Designing a minibinder against an Enterococcus NAD-binding protein

Target sequence: MIHLKGYGLHLRHNLFMMERKNGGKIMREKIVVFGGNGFFGQRFVRLASEQGFQVISVSRRGAPQPTEAWHRAVEWVKGDVFSPEDWRLLFENATAVVDCIGIIHQNPSTNQTYQRFNVEIARILVTEARKQQVPIFVYLSAKPFVPFLLKAYFESKKRAEAIIMDVYPNPLIIRPSLFVGKERRGTRAVAQLTKFAHALGLLKKFQPQPVETAARMVLDEMIQKMKTKEVG

Starting binder: MTLAEFDRELARLFRRLRRLFRRYQRVVNSGDDSPAARRLRARLLSAILDTMSDIIELLARASGRGVIAGFPFNNYDSDYLDD

Here is the predicted structure of the unmutated complex.
Amino acid sequence: MIHLKGYGLHLRHNLFMMERKNGGKIMREKIVVFGGNGFFGQRFVRLASEQGFQVISVSRRGAPQPTEAWHRAVEWVKGDVFSPEDWRLLFENATAVVDCIGIIHQNPSTNQTYQRFNVEIARILVTEARKQQVPIFVYLSAKPFVPFLLKAYFESKKRAEAIIMDVYPNPLIIRPSLFVGKERRGTRAVAQLTKFAHALGLLKKFQPQPVETAARMVLDEMIQKMKTKEVG
Amino acid sequence: MTLAEFDRELARLFRRLRRLFRRYQRVVNSGDDSPAARRLRARLLSAILDTMSDIIELLARASGRGVIAGFPFNNYDSDYLDD
Repeated sequence: MIHLKGYGLHLRHNLFMMERKNGGKIMREKIVVFGGNGFFGQRFVRLASEQGFQVISVSRRGAPQPTEAWHRAVEWVKGDVFSPEDWRLLFENATAVVDCIGIIHQNPSTNQTYQRFNVEIARILVTEARKQQVPIFVYLSAKPFVPFLLKAYFESKKRAEAIIMDVYPNPLIIRPSLFVGKERRGTRAVAQLTKFAHALGLLKKFQPQPVETAARMVLDEMIQKMKTKEVG
Repeated sequence: MTLAEFDRELARLFRRLRRLFRRYQRVVNSGDDSPAARRLRARLLSAILDTMSDIIELLARASGRGVIAGFPFNNYDSDYLDD
């Protein structure tokens, strides 16, 4: 006797976790992702959509060019964080808000600074998530990996974390290590930087990881938080 | 920027990094522990770290502009950079 029901239930377990009943009607869990059109964000949004979430991505450019089926499964909203009227209604009935927005490269001549993009955006989003009592707020922070490397960047991430922890009860702050994609030039550059950091005696915790692995980790941690009834 | 411009700038930054590292190692290996040698080592180390940061920032900018396919570092591509 084969228990295919147990196997089938296992496969649908993830889909069931992404759905809830509302007056006898099945509703998918709604996830609002800021920065979903970026390097990390697209991988996260893809994985969340494949997991059965109702995924809404907010970005200034809106939808990417649709080349795959999952692009059509995501709601792409064109919006500017600094213009809350573009997006704050999307928080209604949202299970989670995910902040993937940030920069590692500054351009002060165009007002693209760590303070504005890594700190102010986080304050705006977390304040609205708190105000609307969104059950889960996810912040994509970063793990320092070499002393003093990118010091101003990591300081901005810590400042954002502090604001989030002050404003929002029990936020999900994720600190992935260095991302690597499949692009050969980037991977080779990271390998060379690792050799210099090692030669300087600075590398003890440097653990680059594939961006896809990091996106899976963040999604899994968010799902685990959804399973608990303690949000605040 | 083009891919050729990216390759040239990346190569330039790694040449600078190697030069700074060689200078740093020479001062370290000299055994000179004077206050002047300590200050020079600190300046060279700072310049090394700044150059490593410039490489990371170049990779991030090139990825955000689509010059290379991926983002190699702990970095979040923001739509605010592409405008």

All structures and binding outcomes here are computed predictions, not measurements.

1. Problem: In the starting binder, the first incumbent, loop residue Asn74 grazes the target around Tyr153, and Leu81 in helix 3 packs on target Ile103 and Gln112. Do N74L and L81S leave predicted binding intact? Solution: Yes, essentially untouched, so the incumbent stays. Leu74 packs on target Ile104, Ala142, Tyr153 and Phe154, while Ser81 only brushes Gln112. The gain and loss may cancel.

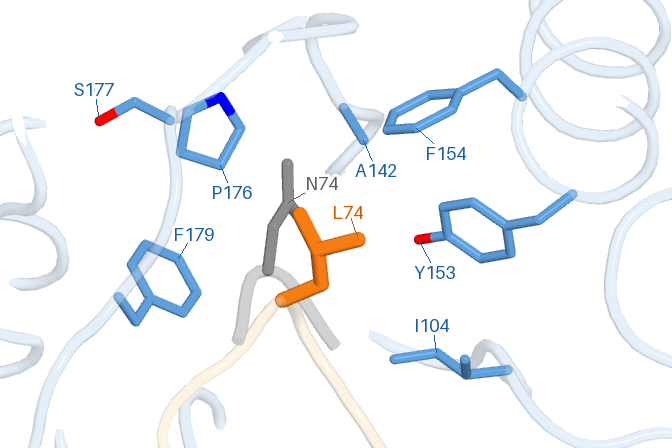
N74L near target Ile104, Ala142, Tyr153 and Phe154, with the old side chain gray, the new one orange and target residues blue. Only one of the repeated predictions is pictured each time, with dashes for its possible hydrogen bonds; the text goes by what most predictions agree on, which may be fewer bonds.

2. Problem: Phe14 in helix 1 packs on target Ala189, Gln192, Leu193 and Phe196, and Leu45 in helix 2 on Leu200. Loop residue Phe71 makes only glancing contact, while Asp79 in helix 3 forms a salt bridge with target Arg61. Do F14L, L45Q, F71L and D79N weaken or strengthen predicted binding? Solution: They weaken it. Leu14 keeps only target Gln192, Gln45 leaves Leu200, and neutral Asn79 loses the salt bridge. Any of these could be responsible.

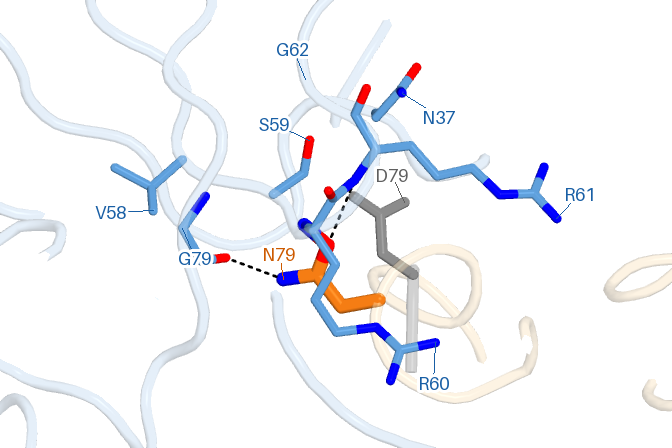
D79N near target Ser59, Arg60 and Arg61.

3. Problem: Ser53 in helix 2 hydrogen-bonds to the backbone of target Leu150. In the binder's loop, Ile68 packs on target Glu183, while Asn74 and Asn75 hardly engage. What would you expect S53F, I68H, N74D and N75L to do to binding strength? Solution: Probably weaken it, the prediction says. His68 adds backbone bonds to target Gly181 and Glu183, but Phe53 trades its hydrogen bond for packing, and Leu75 finds no stable partner. The pose also shifts, obscuring the cause.

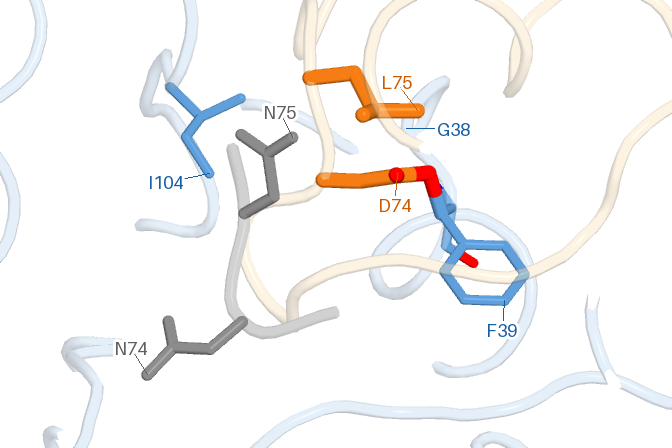
N75L and N74D with target Gly38, Phe39 and Ile104, the old binder overlaid on the new pose.

4. Problem: Ala60 in helix 2 packs on target Ile104, and Phe71 skims Phe39 and Phe179. True or false: the A60G, F71A variant would outperform the incumbent in predicted binding. Solution: True, and it becomes the incumbent. Both smaller residues make little contact, but binder Glu57 now packs on target Leu150 and binder Asp77 on target Gly35. Removing bulk may let neighbours settle, though neither edit is tested alone.

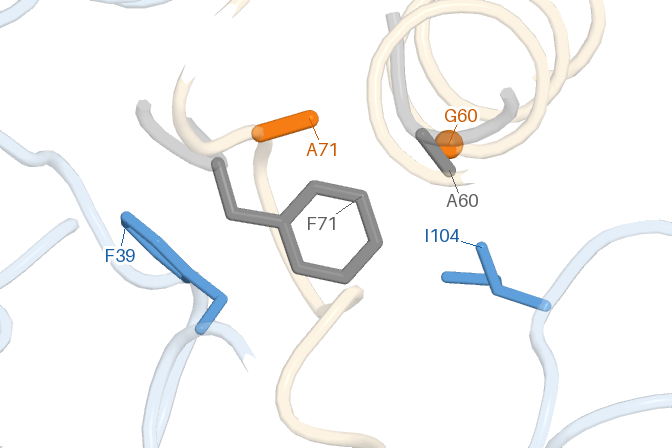
F71A and A60G near target Phe39 and Ile104.

5. Problem: Phe21 in helix 1 packs on target Phe196, Ala199 and Leu200. Tyr76 in helix 3 now rests on target Gly102 and Ile103 and hydrogen-bonds to Tyr153. Does the F21Y, Y76L variant lose or gain predicted affinity? Solution: Neither, so the incumbent stays. Tyr21 keeps the same partners, while Leu76 retains only target Ile103, suggesting that the hydrogen bond is dispensable.

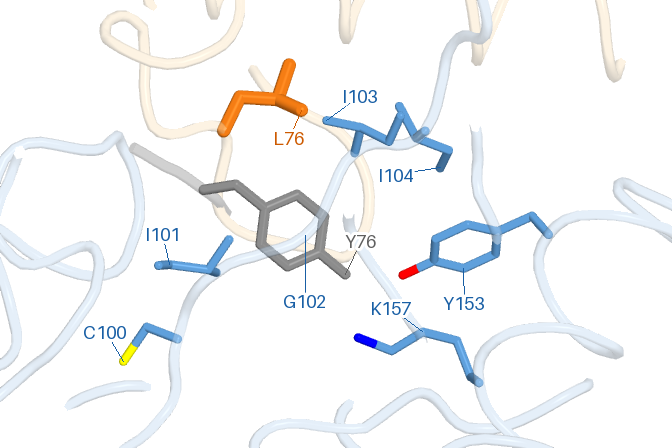
Y76L near target Gly102, Ile103 and Tyr153.

6. Problem: Phe14 lies against the target helix spanning Ala189 to Phe196, and Ser53 packs on and hydrogen-bonds to target Leu150. Do F14T and S53V leave predicted binding intact? Solution: No, they impair it severely. Thr14 has no lasting contact, and Val53 packs on target Leu149 without the hydrogen bond. Threonine is probably too short and polar to replace the ring, though either edit may contribute.

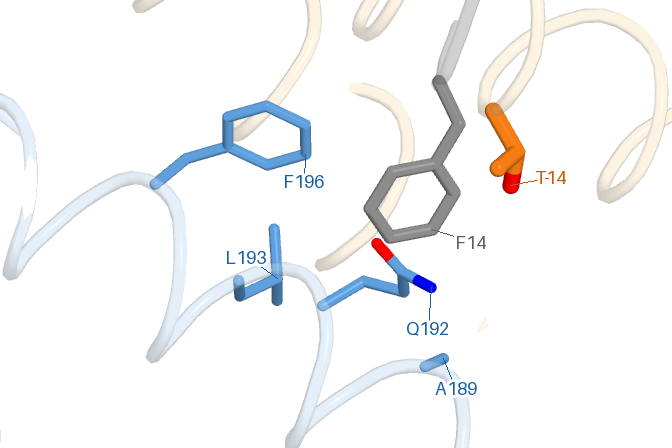
F14T near target Ala189, Gln192, Leu193 and Phe196.

7. Problem: Asn74 brushes target Phe39, and Asp77 in helix 3 packs on target Gly35. Do N74Q and D77Y weaken or strengthen modelled binding? Solution: They weaken it. Gln74 finds no steady partner, and Tyr77 packs on target Ile101. Binder Ser78 and Asp79 lose polar bonds to target Arg60 and Arg61, so the bulky ring may displace its neighbours.

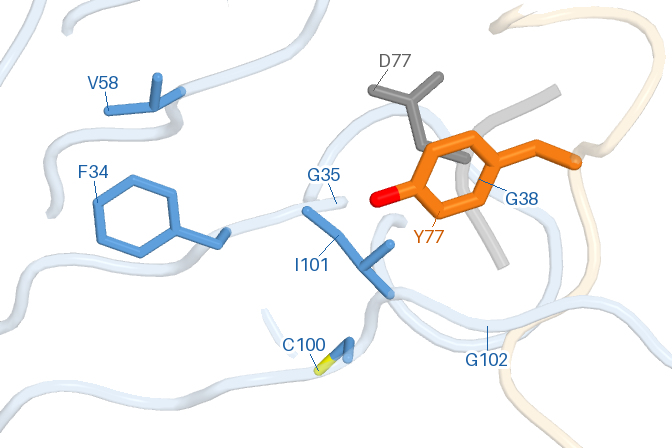
D77Y near target Gly35, Gly38 and Ile101.

8. Problem: Phe6 in helix 1 packs on target Arg185, Phe21 on the patch around Ala199, loop residue Ala69 on Glu183, and Tyr76 on Gly102 and Ile103. What should F6Y, F21L, A69L and Y76W do to predicted binding? Solution: Probably weaken it. Tyr6 keeps its partner, Leu21 loses target Ala199, and Leu69 moves to Leu178. Trp76 settles on target Ser59, Arg60 and Ile101, perhaps crowding binder Asp79, whose bonds to that Arg60 disappear.

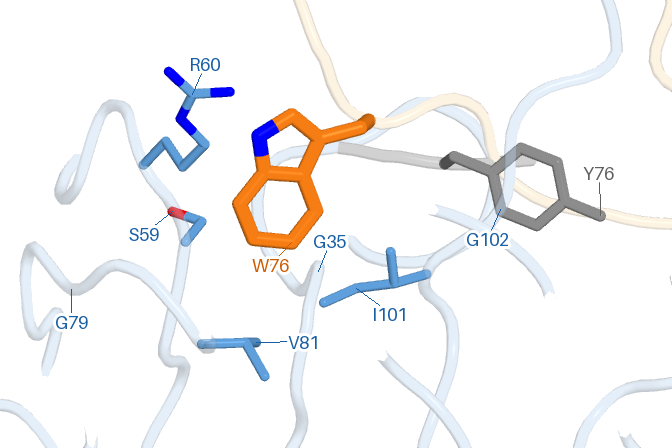
Y76W near target Ser59, Arg60 and Ile101.

9. Problem: Phe14 covers a largely nonpolar patch including target Ala189 and Leu193, and Ser78 in helix 3 hydrogen-bonds to target Arg61. True or false: the F14Y, S78T variant would beat the incumbent in predicted binding. Solution: False, it would underperform. Thr78 still bonds to target Arg61, through its backbone, but Tyr14 keeps only Gln192 and Phe196. Its hydroxyl may be unwelcome against the nonpolar residues.

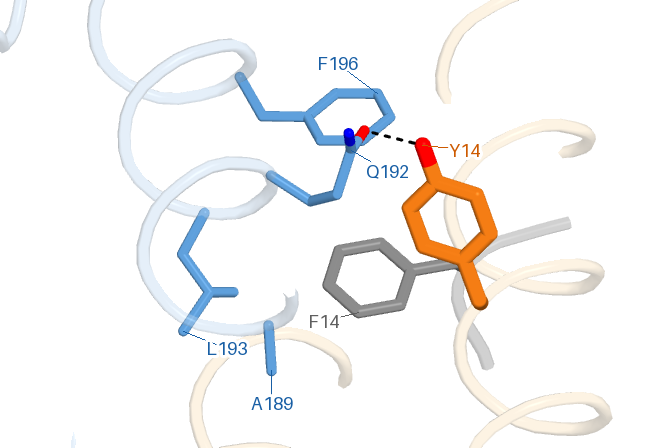
F14Y near target Ala189, Gln192, Leu193 and Phe196.

10. Problem: Met52 in helix 2 packs on target Leu193, Ala69 on Glu183, and loop residue Phe73 on Ile104 and Leu178. Asp79 bonds to target Ser59, Arg60 and Arg61. Does the M52R, A69T, F73I, D79E variant lose or gain predicted affinity? Solution: It loses a great deal. The model cannot place the binder reliably, so there are no new contacts to interpret. Charged Arg52 facing a target leucine is one plausible cause.

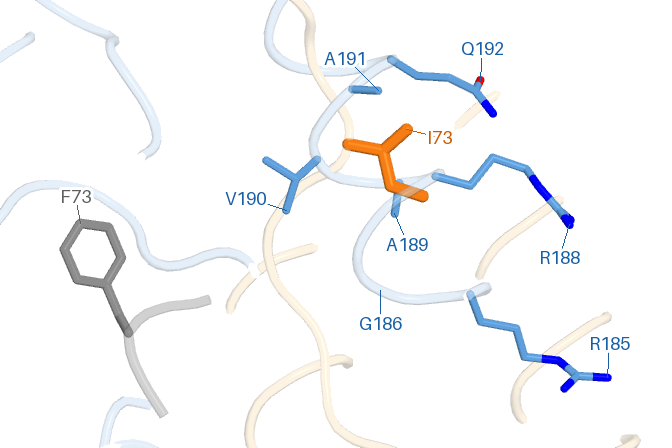
F73I near target Gly186, Ala189 and Val190, the variant overlaid on the earlier design's pose.

11. Problem: Phe21 touches target Phe196, Ala199 and Leu200, and Tyr76 touches Gly102, Ile103 and Tyr153. Do F21H and Y76D leave modelled binding intact? Solution: Yes, about unchanged, and the incumbent stays. His21 keeps only target Phe196, and Asp76 makes a backbone-to-backbone bond with Gly102. Binder Arg61 gains a hydrogen bond to target His105. Both positions seem tolerant, unless the new bonds mask a loss.

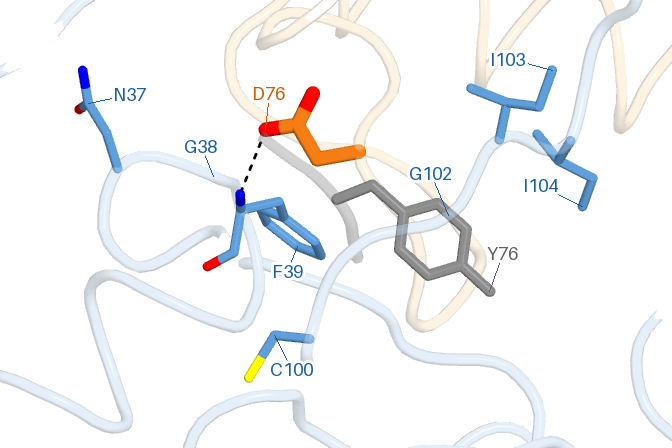
Y76D near target Gly102, Ile103 and Ile104.

12. Problem: Leu49 in helix 2 skims target Val146, Pro147 and Leu149, and Asn74 skims Phe39. Do L49M and N74R weaken or strengthen predicted binding? Solution: They weaken it. Met49 packs on target Val146 and Arg74 on Phe39, but binder Ser78 loses its bond to target Arg61, and binder Asp82 its bonds to target Asn107 and Gln112. The added packing apparently fails to compensate.

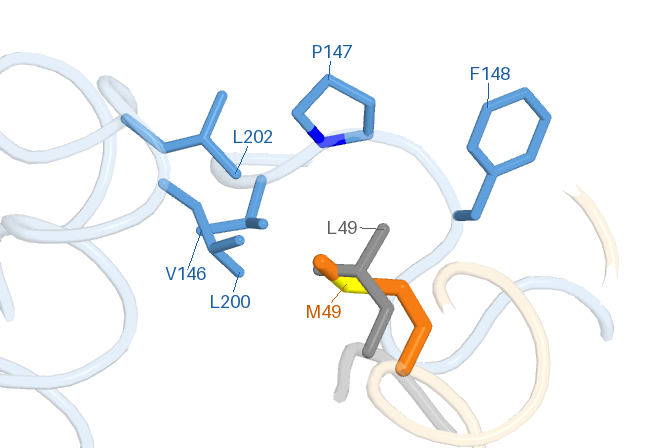
L49M near target Val146, Pro147 and Phe148.

13. Problem: Leu17 in helix 1 packs on target Phe196. Asp82 in helix 3 hydrogen-bonds to target Asn107 and Gln112 and packs on Thr110. What would you expect of L17Y and D82S? Solution: Much weaker predicted binding. Tyr17 keeps its partner, but Ser82 disengages, and binder Asp79 loses a bond to target Arg60. The tail may be loosening, although tyrosine's bulk could also matter.

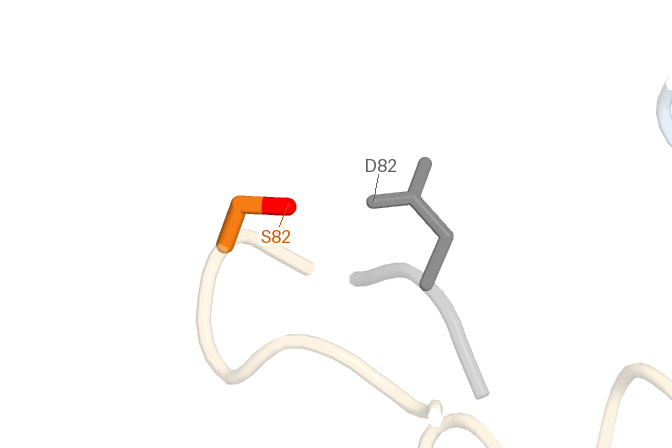
D82S, with the old binder overlaid on the new pose and no target residue near enough to draw.

14. Problem: Phe6 packs on target Arg185, and Leu49 lies loosely beside target Val146, Pro147 and Leu149. True or false: the F6Y, L49A variant would outperform the incumbent in modelled binding. Solution: False, it would underperform. Tyr6 still packs on target Arg185, and Ala49 grazes Leu149. These small contact changes do not explain the result.

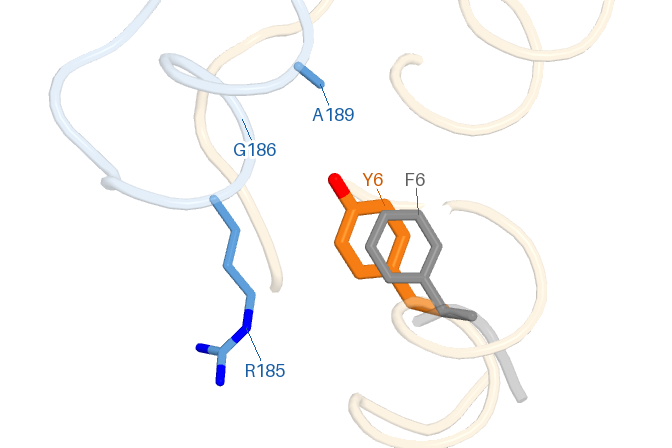
F6Y near target Arg185, Gly186 and Ala189.

15. Problem: Phe14 and Phe21 line the target helix bearing Phe196, binder Arg61 in helix 2 packs on target His105, and Tyr76 hydrogen-bonds to target Tyr153. Does the F14M, F21L, R61L, Y76I variant lose or gain predicted affinity? Solution: It loses affinity. Leu21 and Leu61 keep their partners, and Ile76 bonds to the backbone of target Gly102 instead. Met14 loses target Leu193 and Phe196. Every replacement for Phe14 has shed Leu193, making it a suspect, though none comes alone.

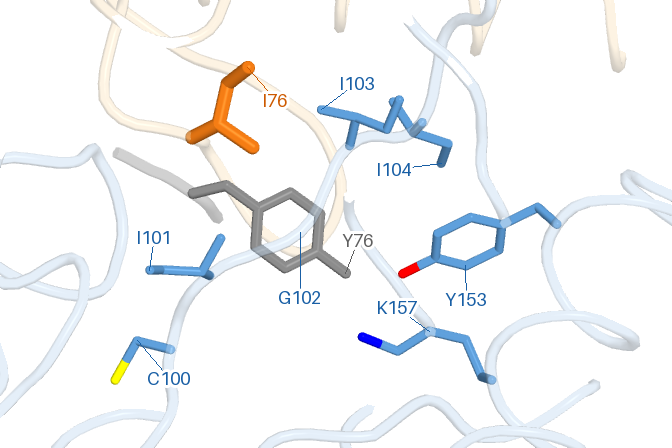
Y76I near target Gly102, Ile103 and Tyr153.

16. Problem: Ser53 hydrogen-bonds to target Leu150. In the binder's loop, Ala69 packs on target Glu183, Pro72 on Leu178 and Val190, and Asn75 on Leu140 and Phe179. Do S53E, A69D, P72S and N75G leave predicted binding intact? Solution: Yes, and they improve it, giving a new incumbent. Glu53 preserves the hydrogen bond, and Asp69 forms a salt bridge with target Arg43. The backbones of binder Asp69, Gly70, Ser72 and Gly75 bond to those of target Glu183, Gly181, Phe179 and Gly102, respectively. Replacing proline supplies a backbone NH and glycine adds flexibility, which may help the loop fit, but the edits share the credit.

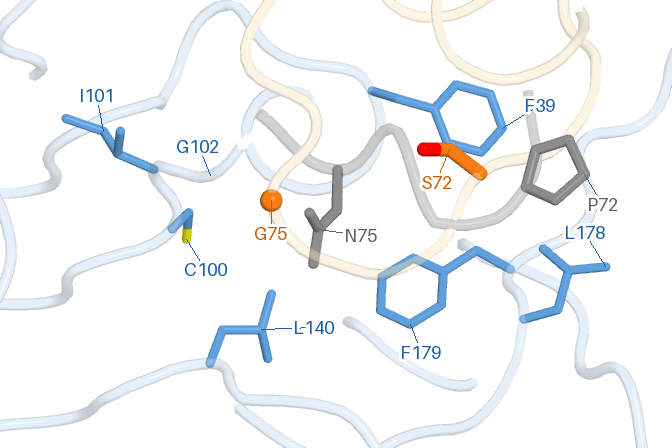
N75G and P72S near target Phe39, Gly102 and Phe179.

17. Problem: Phe73 now sits among target Ile104, Phe145, Leu150, Tyr153, Phe154, Ser177 and Leu178. Asn74 hydrogen-bonds to target Leu140, Ser141 and Tyr153. Do F73M and N74P weaken or strengthen predicted binding? Solution: They strengthen it, and the variant becomes the incumbent. Met73 keeps all those partners except Ser177. Pro74 packs on target Leu140, Ala142, Pro176, Ser177 and Phe179, retaining a backbone bond to Tyr153. Flexible methionine may suit the pocket while proline stiffens the loop, though their effects are not separated.

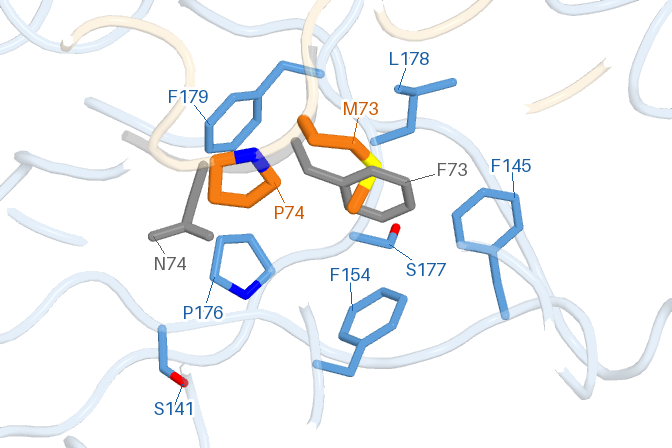
F73M and N74P near target Phe145, Phe154, Leu178 and Phe179.

Variant 17 is the best overall, with a confidently modelled interface and far better predicted binding than the start. It carries S53E, A60G, A69D, F71A, P72S, F73M, N74P and N75G.

Final binder: MTLAEFDRELARLFRRLRRLFRRYQRVVNSGDDSPAARRLRARLLSAILDTMEDIIELLGRASGRGVIDGASMPGYDSDYLDD

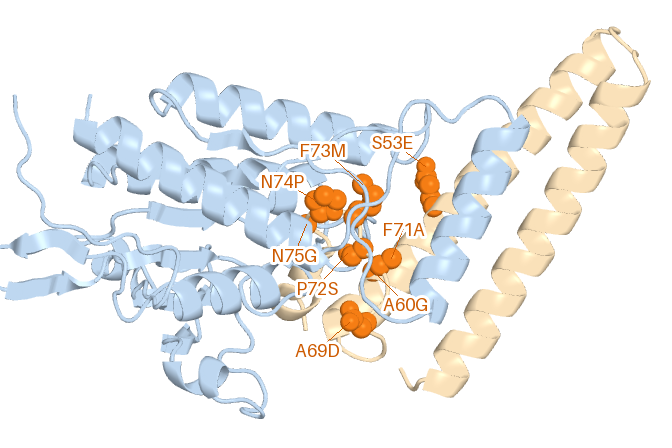
The final complex, with the target pale blue, the binder pale orange and side chains that differ from the start as orange spheres.

The predictions favor nonpolar coverage of the target helix from Ala189 to Leu200, supplied by binder Phe14, Leu17, Phe21, Leu45, Met52, Ile55 and Leu59. Phenylalanine looks preferable at 14, whereas 21 tolerates tyrosine or histidine. Binder position 53 appears to need a polar group that can bond to the backbone of target Leu150.

They also favor a closely fitted binder loop: aspartate at 69 facing target Arg43, small residues at 71, 72 and 75, and backbone bonds to the target's Phe179 to Glu183 stretch and Gly102. Methionine at 73 and proline at 74 suit the hydrophobic pocket around target Tyr153 and Phe179. Binder Asp7 and Asp83 pair with target Arg185 and Arg61.

The predictions discourage replacing binder Phe14, putting a charge at 52, or placing large rings at 77 or tryptophan at 76. Edits to Asp79 and Asp82 also accompany losses, although neither holds a steady contact in the final model. Every variant combines edits, so these preferences remain inferences.